An isoleucine on a loop of the target marks this site, with a binder helix nestled against it and hydrogen bonding to its backbone. The target is an Immunity MXAN-0049 protein domain-containing protein from Bacillota, possibly just one domain of it.

Target sequence: MNFYKLSIDATRKNDIICYYKNDLGIHQYKLNAGKSFNRWDERFIFQYDHHEGEVPTDYLDNDMGWFVVSSRLKTIMETLHTKIEYFPVDVVEIQSGERVEGYYIANILKVVHALCLEESDYHEMQTKSAGTIYNVRKYAIYESKVENSDIFKLGDRQEIPIFVSERFKTVIEKMN

Starting 63-residue minibinder: MRRLTDPEMVDKVVEKALKGEEVHLELTKDEIDVILNFVKNYEEDNNIPVVIRYKPIRYGKRQ

A model of the two together, with the target as the first chain:
């Protein structure tokens, strides 16, 4: 398998954790669903408390599950085979009011129907409120269907996780 | 250890969200991805907004 699920290293103790401040009435999933979100005039505001963490990182952890990236990471991703919308965000320390510049929500737009569910580790869960959900614990991906993309989402109602190529992973590891 | 993908937990989360209550969970990224994928599909099927805020887990692996 030549692809990796993007995740956050939770072993770091002092990284910034952001909390989305201004509810603009958007659906949370609209920035995670692999579909273009065409709202150019809205401002996204996140806050953090330096007592919880103060190290600015290339991928800011947050309470919405959005892919919030630094200018550095944005620039690097733009050199790869990517299809991404970026929305500038304000990141503000709650006590001082100081801004941390150069962050964006990145909305990954490349959706590939490359999930091989029959080779994946999953189980069906029956819920009372919403019927059946598929809990996929380990994804199997058809390499031929990825279409030379370095960052992408799976189709077929599995769009939330972000997957990256070996090339993407190698470039990111060199940044560290 | 709690099971975030337990159907009863999912039902509880959805019921709170439908009442307009924020739901705050301490989750790994893998766990929130599963839950958000469910929420996305639920919202698309029903056209009802559901928002789940979560507190990212720090200091490594869940117990």
């Amino acid at each position: 398998m030549n692809f990796y699920k993007l995740s956050i290293d939770a072993t770091r103790k002092n990284d910034i954790i952001c909390y989305y401040k201004n509810d603009l009435g958007i659906h949370q999933y609209k920035l995670n669903a692999g579909k273009s979100f065409n709202r150019w005039d809205e401002r996204f505001i996140f806050q953090y408390d330096h007592h919880e963490g103060e190290v600015p990182t290339d991928y800011l952890d947050n309470d919405m599950g959005w892919f919030v990236v630094s200018s550095r990471l944005k620039t690097i991703m733009e050199t790869l085979h990517t299809k991404i919308e970026y929305f500038p965000v304000d990141v503000v320390e709650i006590q001082s009011g100081e801004r941390v510049e150069g962050y964006y929500i990145a909305n990954i737009l490349k959706v590939v129907h490359a999930l091989c569910l029959e080779e994946s580790d999953y189980h069906e869960m029956q819920t009372k409120s919403a019927g059946t959900i598929y809990n996929v614990r380990k994804y199997a991906i058809y390499e031929s269907k990825v279409e030379n993309s370095d960052i992408f989402k799976l189709g077929d109602r599995q769009e939330i996780p972000i997957f990256v190529s070996e090339r993407f992973k190698t470039v990111i590891e060199k940044m560290n | 250890m709690r099971r975030l993908t337990d159907p009863e937990m999912v039902d509880k989360v959805v019921e709170k969200a439908l009442k307009g209550e924020e739901v705050h969970l301490e989750l790994t990224k893998d766990e929130i991805d599963v839950i958000l994928n469910f929420v996305k599909n639920y919202e698309e099927d029903n056209n009802i907004p559901v928002v789940i805020r979560y507190k990212p887990i720090r200091y490594g692996k869940r117990q």

That isoleucine is Ile160, and the helix is the binder's second. The binder's first helix lies near target Met125 to Ser129, while its second strand runs past target Gln28 and Asp61 to Gly65. Nothing in this ranked series of mutants is measured: structures and outcomes are both computational predictions.

Problem: If p.Ile52Val is made, does predicted binding suffer?

Solution: No, it improves greatly over the start. Either residue at this second-strand position hydrogen bonds through its backbone to target Gln28. Elsewhere, binder Val10 gains contact with target Ile133, while binder Tyr54 loses some contacts. The smaller side chain may fit better, but the contacts don't explain so large a gain. Val52 is carried forward.

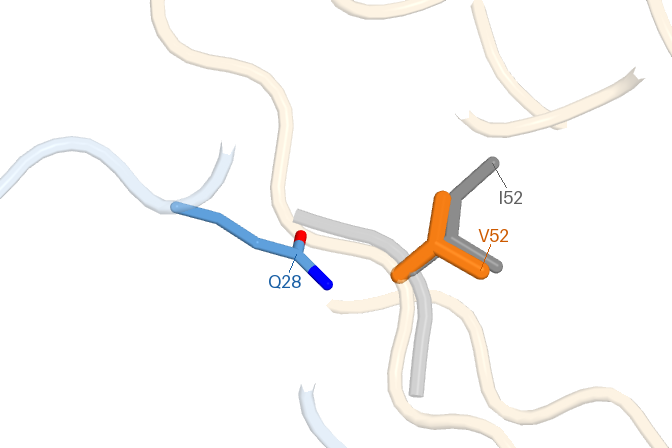
The p.Ile52Val replacement beside target Gln28, with the old side chain gray, the new one orange and the target blue. Each close-up shows one of several predicted models, with close polar atoms joined by dashes; the text follows the consensus of the predictions, so the two can differ.

Problem: Does p.Ile57Met give better predicted affinity than the best design so far?

Solution: No, poorer. In the binder's tail loop, isoleucine only grazes target Ala10, and methionine only grazes target Ala10 and Asp61. Binder Tyr54 also trades its backbone hydrogen bond with target Asp63 for one to target Asn62, so the cost may be indirect.

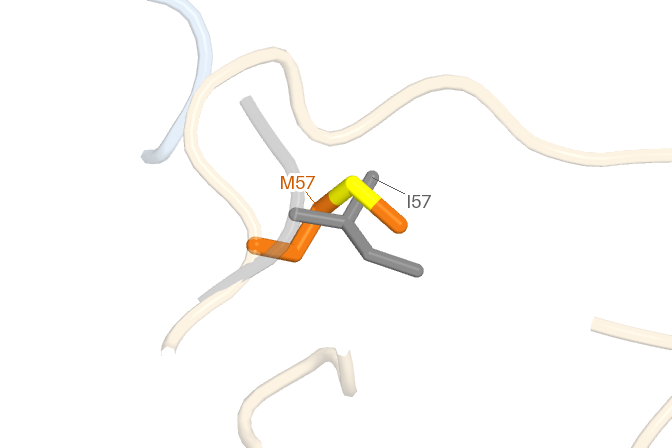
The p.Ile57Met replacement, with no target residue near enough to draw.

Problem: Is p.Asp45Ala tolerated without loss of predicted affinity?

Solution: No, predicted affinity falls. Asp45, on the binder's second helix, forms a salt bridge with target Arg157. Alanine has no charge and finds no lasting partner, which probably explains the loss.

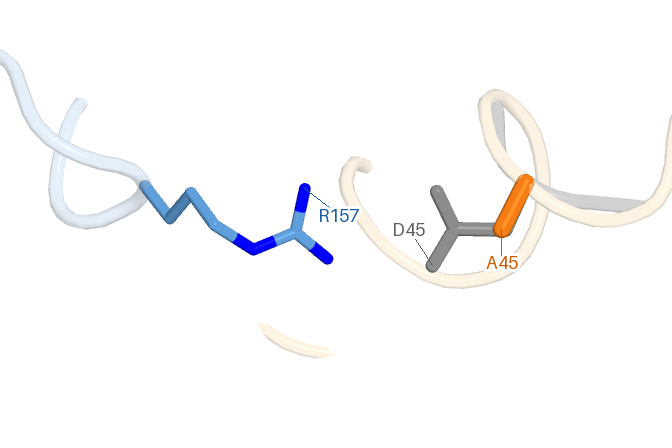
The p.Asp45Ala replacement beside target Arg157.

Problem: Would modelled binding suffer with p.Asp11Ser/p.Val51Asp/p.Arg53Tyr/p.Pro56Gly?

Solution: Yes, severely, and the binder shifts position. Its Ser11 loses aspartate's hydrogen bonds to target Lys128 and Ser129. Its Tyr53 rests against target His27, giving up arginine's salt bridge to target Asp63. Its Gly56 loses proline's contact with target Ile17 and Asp61, and its Asp51 loses a faint touch on target Gln28. No single replacement can take the blame.

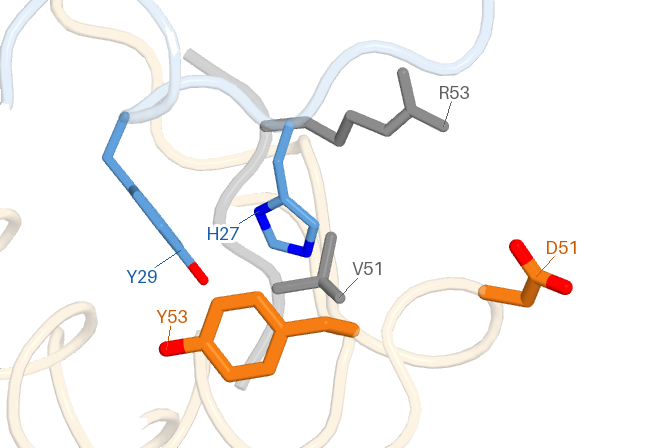
The p.Arg53Tyr/p.Val51Asp replacements near target His27 and Tyr29, with the old binder laid onto the new pose.

Problem: Does p.Thr5Lys beat the best design so far on computed affinity?

Solution: No, it does worse. Threonine, in the loop before the binder's first helix, brushes target Met125, whereas lysine holds no steady contact. Repulsion from nearby target Arg137 is possible, but the contacts explain little.

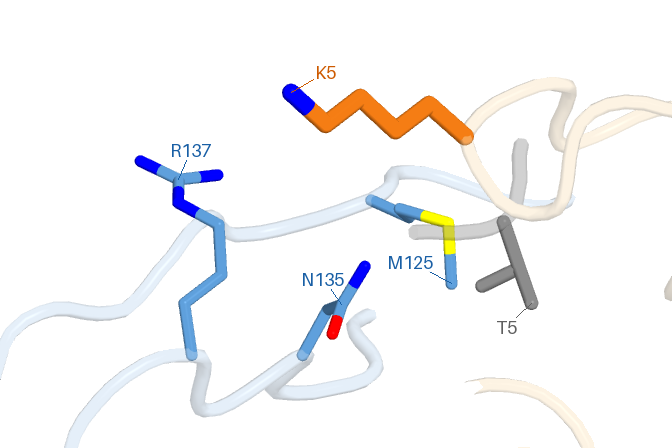
The p.Thr5Lys replacement with target Met125, Asn135 and Arg137.

Problem: Can the binder take p.Thr5Tyr/p.Val10Leu/p.Phe38Trp/p.Val52Gln without losing predicted affinity?

Solution: No, the predicted loss is large. Binder Tyr5 now lies against target Met125 and Asn135, and binder Leu10 also reaches that methionine. Binder Trp38 still meets target Ala130 and Ile133, and binder Gln52 keeps the backbone bond to target Gln28. These contacts don't explain the drop. All the new side chains are larger, so crowding is plausible, though no culprit is isolated.

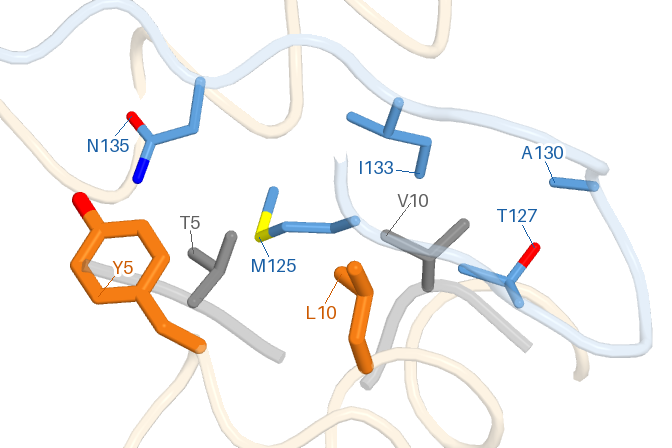
The p.Val10Leu/p.Thr5Tyr replacements among target Met125, Thr127, Ala130, Ile133 and Asn135.

Problem: If p.Glu43Phe is made, does predicted binding suffer?

Solution: Yes, greatly. Glu43, on the binder's second helix, hydrogen bonds to target His27 and sits against both it and target Tyr29. Phenylalanine cannot make that bond and merely skims the tyrosine. Despite its aromatic rings, this patch seems to prefer a polar partner.

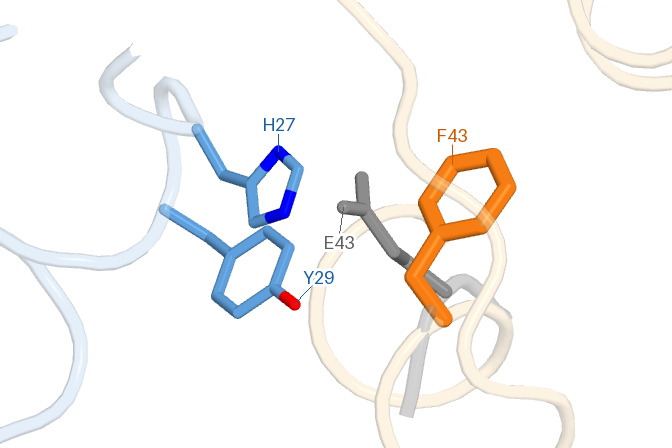
The p.Glu43Phe replacement beside target His27 and Tyr29.

Problem: Does p.Arg58Asn improve on the predicted affinity of the best design so far?

Solution: No, it is far poorer. From the binder's tail loop, arginine hydrogen bonds to the backbone of target Lys13, Asp15 and Glu52 and leans on target Ile17. Asparagine makes only glancing contact with target Ala10, Arg12 and Lys13, probably lacking the reach to bridge those carbonyls.

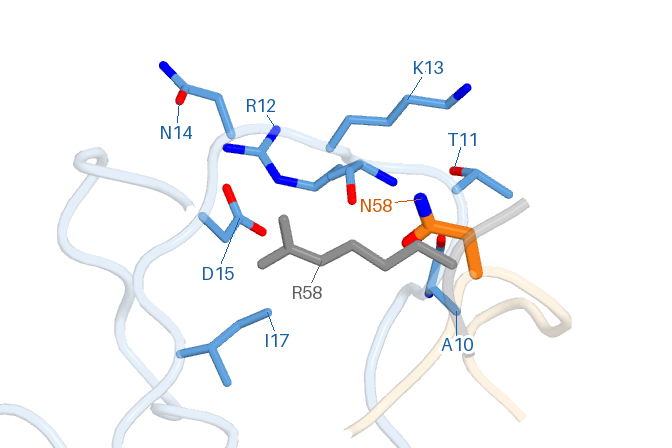
The p.Arg58Asn replacement with target Ala10 through Asp15 and Ile17.

Problem: Is p.Val34Ile tolerated without loss of modelled affinity?

Solution: No, modelled affinity drops. Both side chains rest against target Asn135 from the binder's second helix. The extra carbon may fit awkwardly, but the unchanged contacts offer no explanation.

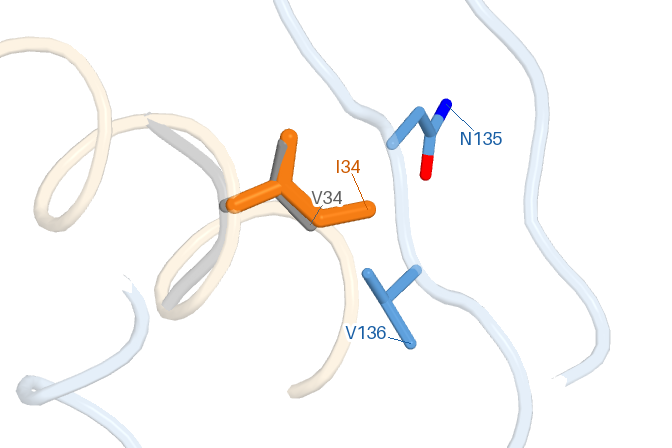
The p.Val34Ile replacement beside target Asn135 and Val136.

Problem: Would p.Arg53Asn hurt predicted binding?

Solution: Yes, it would. Arg53, on the binder's second strand, forms a salt bridge with target Asp63, lies against target Met64 and hydrogen bonds to the backbone of target Tyr20. Asparagine keeps none of this, suggesting that length and positive charge matter here.

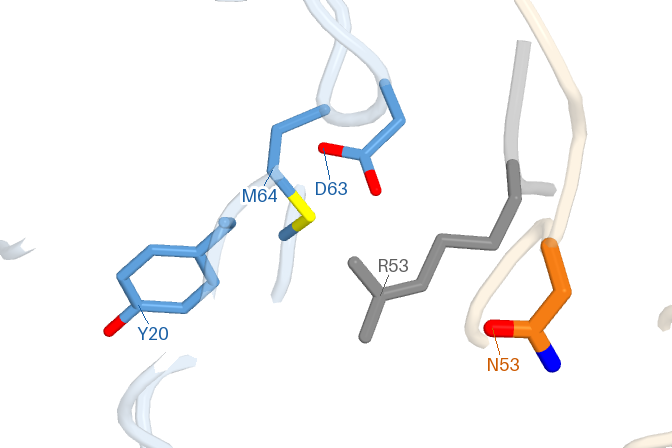
The p.Arg53Asn replacement with target Tyr20, Asp63 and Met64.

Problem: Does p.Pro56Arg give better predicted affinity than the best design so far?

Solution: Yes, better. Proline, at the end of the binder's second strand, touches target Ile17 and Asp61. Arginine lies along target Ile8 and forms a salt bridge with that same aspartate. The new charge pair seems to outweigh contacts lost by binder Asp33 and Asn37. Arg56 is carried forward with Val52.

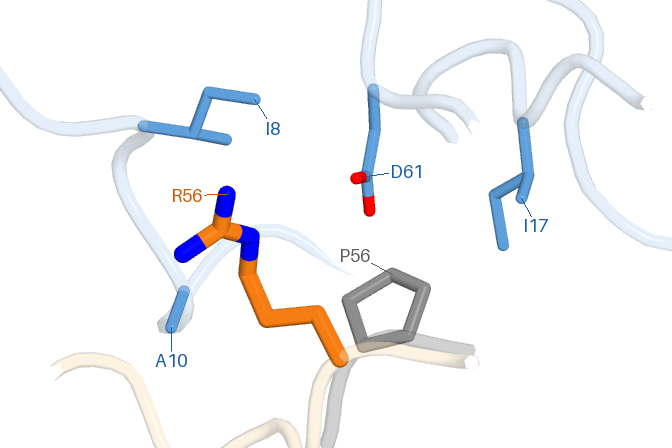
The p.Pro56Arg replacement among target Ile8, Ala10, Ile17 and Asp61.

Problem: Is p.Tyr54Ser tolerated without loss of computed affinity?

Solution: No, computed affinity falls sharply and the binder shifts. Serine keeps the strand's backbone hydrogen bond with target Asp63 but loses tyrosine's close fit against target Asp63 and Gly65. The ring probably helps seat the strand in a way the backbone bond alone cannot.

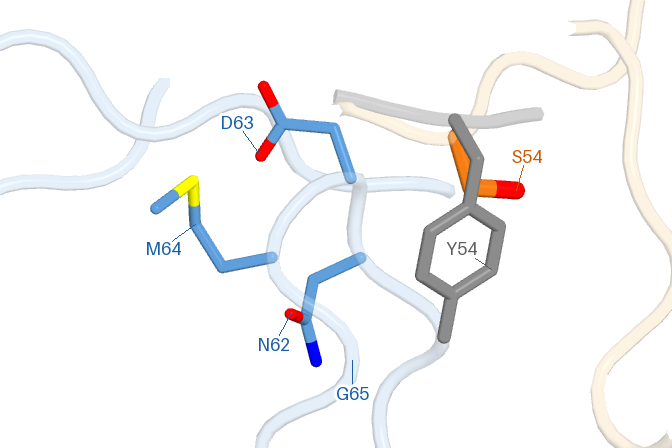
The p.Tyr54Ser replacement beside target Asn62, Asp63, Met64 and Gly65.

Problem: If p.Lys29Asn is made, does predicted binding suffer?

Solution: No, it holds about steady. Lysine, on the binder's second helix, hardly reaches target Ser7, while asparagine hydrogen bonds to the backbone of target Ile8. Contacts lost by binder Arg53 and Arg58 may offset the new bond. The best design so far is unchanged.

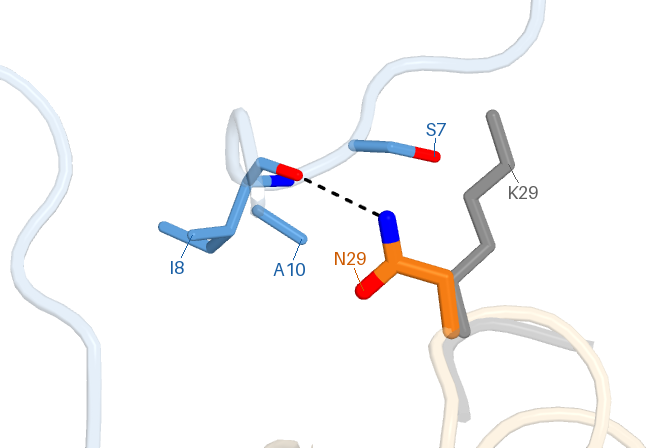
The p.Lys29Asn replacement with target Ser7, Ile8 and Ala10.

Problem: Does p.Arg56Lys raise modelled affinity above that of the best design so far?

Solution: No, it is much poorer. Lysine keeps the charge yet loses the salt bridge to target Asp61 and the contact with target Ile8, only brushing target Tyr19. Arginine's flat, forked tip apparently matters, since charge alone does not hold the side chain in place.

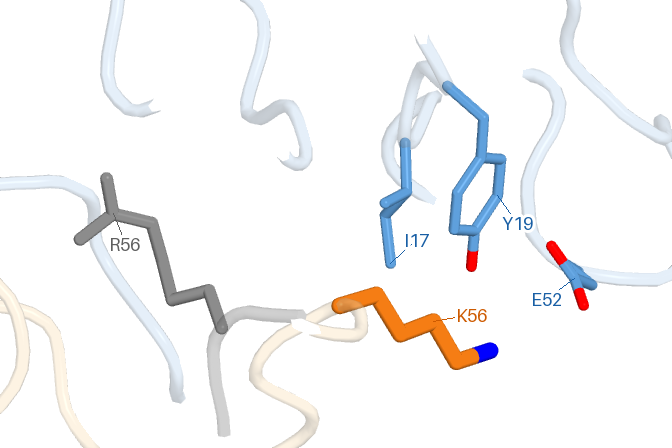
The p.Arg56Lys replacement near target Ile17, Tyr19 and Glu52, with the old binder laid onto the new pose.

Problem: Can the binder take p.Lys29Asn/p.Asp30Gln/p.Val34Asn/p.Val39Ala without losing predicted affinity?

Solution: Yes, and predicted affinity even improves. On the binder's second helix, Lys29, Asp30 and Val39 make only faint contacts, while Val34 rests on target Asn135. In the mutant, Asn29, Gln30 and Asn34 hydrogen bond to the backbone of target Ile8, Arg137 and Val136 respectively, and binder Ala39 settles against target Tyr29. Amides plausibly suit this exposed backbone. Asn29 alone is about neutral, and the others' shares cannot be separated. All four are carried forward.

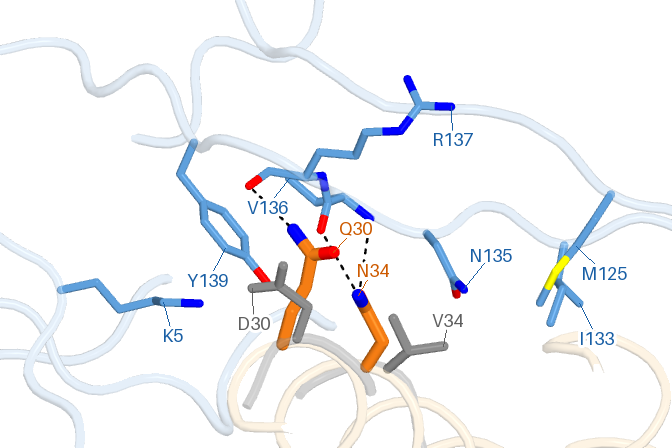
The p.Val34Asn/p.Asp30Gln replacements among target residues including Lys5, Asn135, Val136 and Arg137.

Problem: Would predicted binding suffer with p.Phe38Lys?

Solution: Yes, it would. Phe38, on the binder's second helix, covers target Ala130 and Ile133. Lysine touches target Met125 and Ile133 instead, and the first helix's contacts rearrange. A charged side chain is probably a poor match for this nonpolar patch.

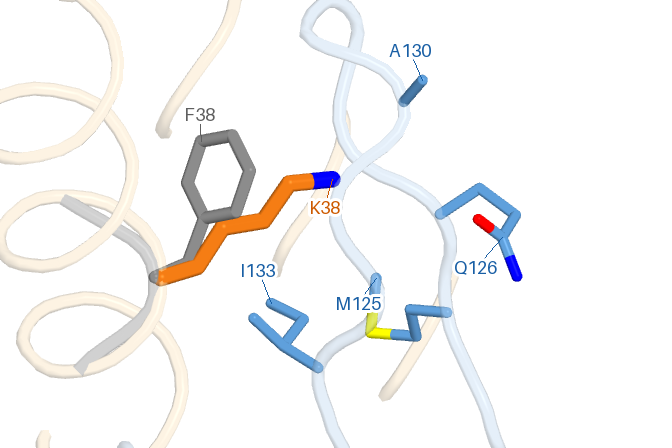
The p.Phe38Lys replacement with target Met125, Gln126, Ala130 and Ile133.

Problem: Does p.Asp6Asn give better computed affinity than the best design so far?

Solution: No, about equal. Both residues, on the binder's first helix, touch target Met125 and hydrogen bond to target Asn135, so the charge seems dispensable. Binder Asn34 gains a hydrogen bond while binder Gln30 loses one. Asp6 stays.

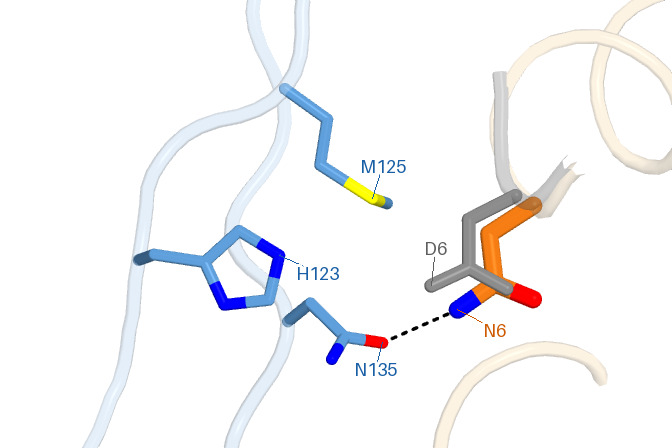
The p.Asp6Asn replacement beside target His123, Met125 and Asn135.

The overall best design carries p.Lys29Asn/p.Asp30Gln/p.Val34Asn/p.Val39Ala/p.Ile52Val/p.Pro56Arg. It ranks far above the start, and its interface is predicted with confidence.

Final sequence: MRRLTDPEMVDKVVEKALKGEEVHLELTNQEIDNILNFAKNYEEDNNIPVVVRYKRIRYGKRQ

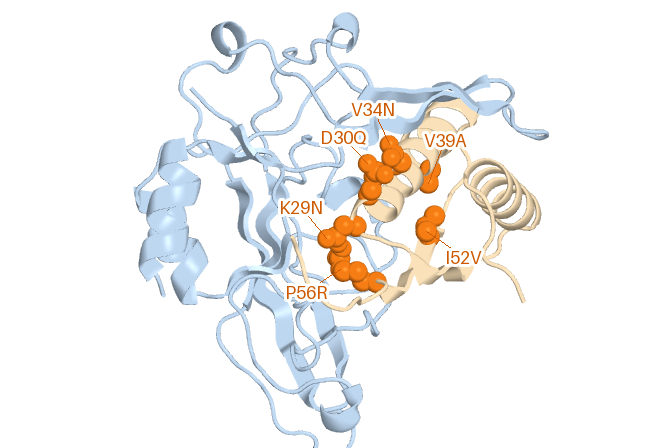
The whole final complex, with the target pale blue, the binder pale orange and side chains that differ from the start as orange spheres.

So what does this target want? Along the binder's second strand and tail, the predictions favor a compact valine at 52, a tyrosine ring at 54 and arginines at 53, 56 and 58. In the final model, these arginines pair with target Asp61 or Asp63, and those at 53 and 58 also bond to the target's backbone.

On the binder's second helix, the predictions favor Glu43 facing target His27, Asp45 facing target Arg157, and Phe38 over target Ala130 and Ile133. Amides at 29, 30 and 34 are favored as a set with alanine at 39. Binder Leu36, Asn37 and Lys40 surround target Ile160, though no mutant tests them. On the first helix, position 6 accepts aspartate or asparagine, and binder Asp11 bonds to target Lys128 and Ser129 but is never varied alone.

The predictions argue against shortening the arginines (even to lysine at 56), removing the ring at 54, making 43 or 45 nonpolar, or putting lysine at 5 or 38. Even mild replacements, such as isoleucine at 34 or methionine at 57, carry a predicted cost, and bulkier side chains that add contacts do not reliably improve modelled binding.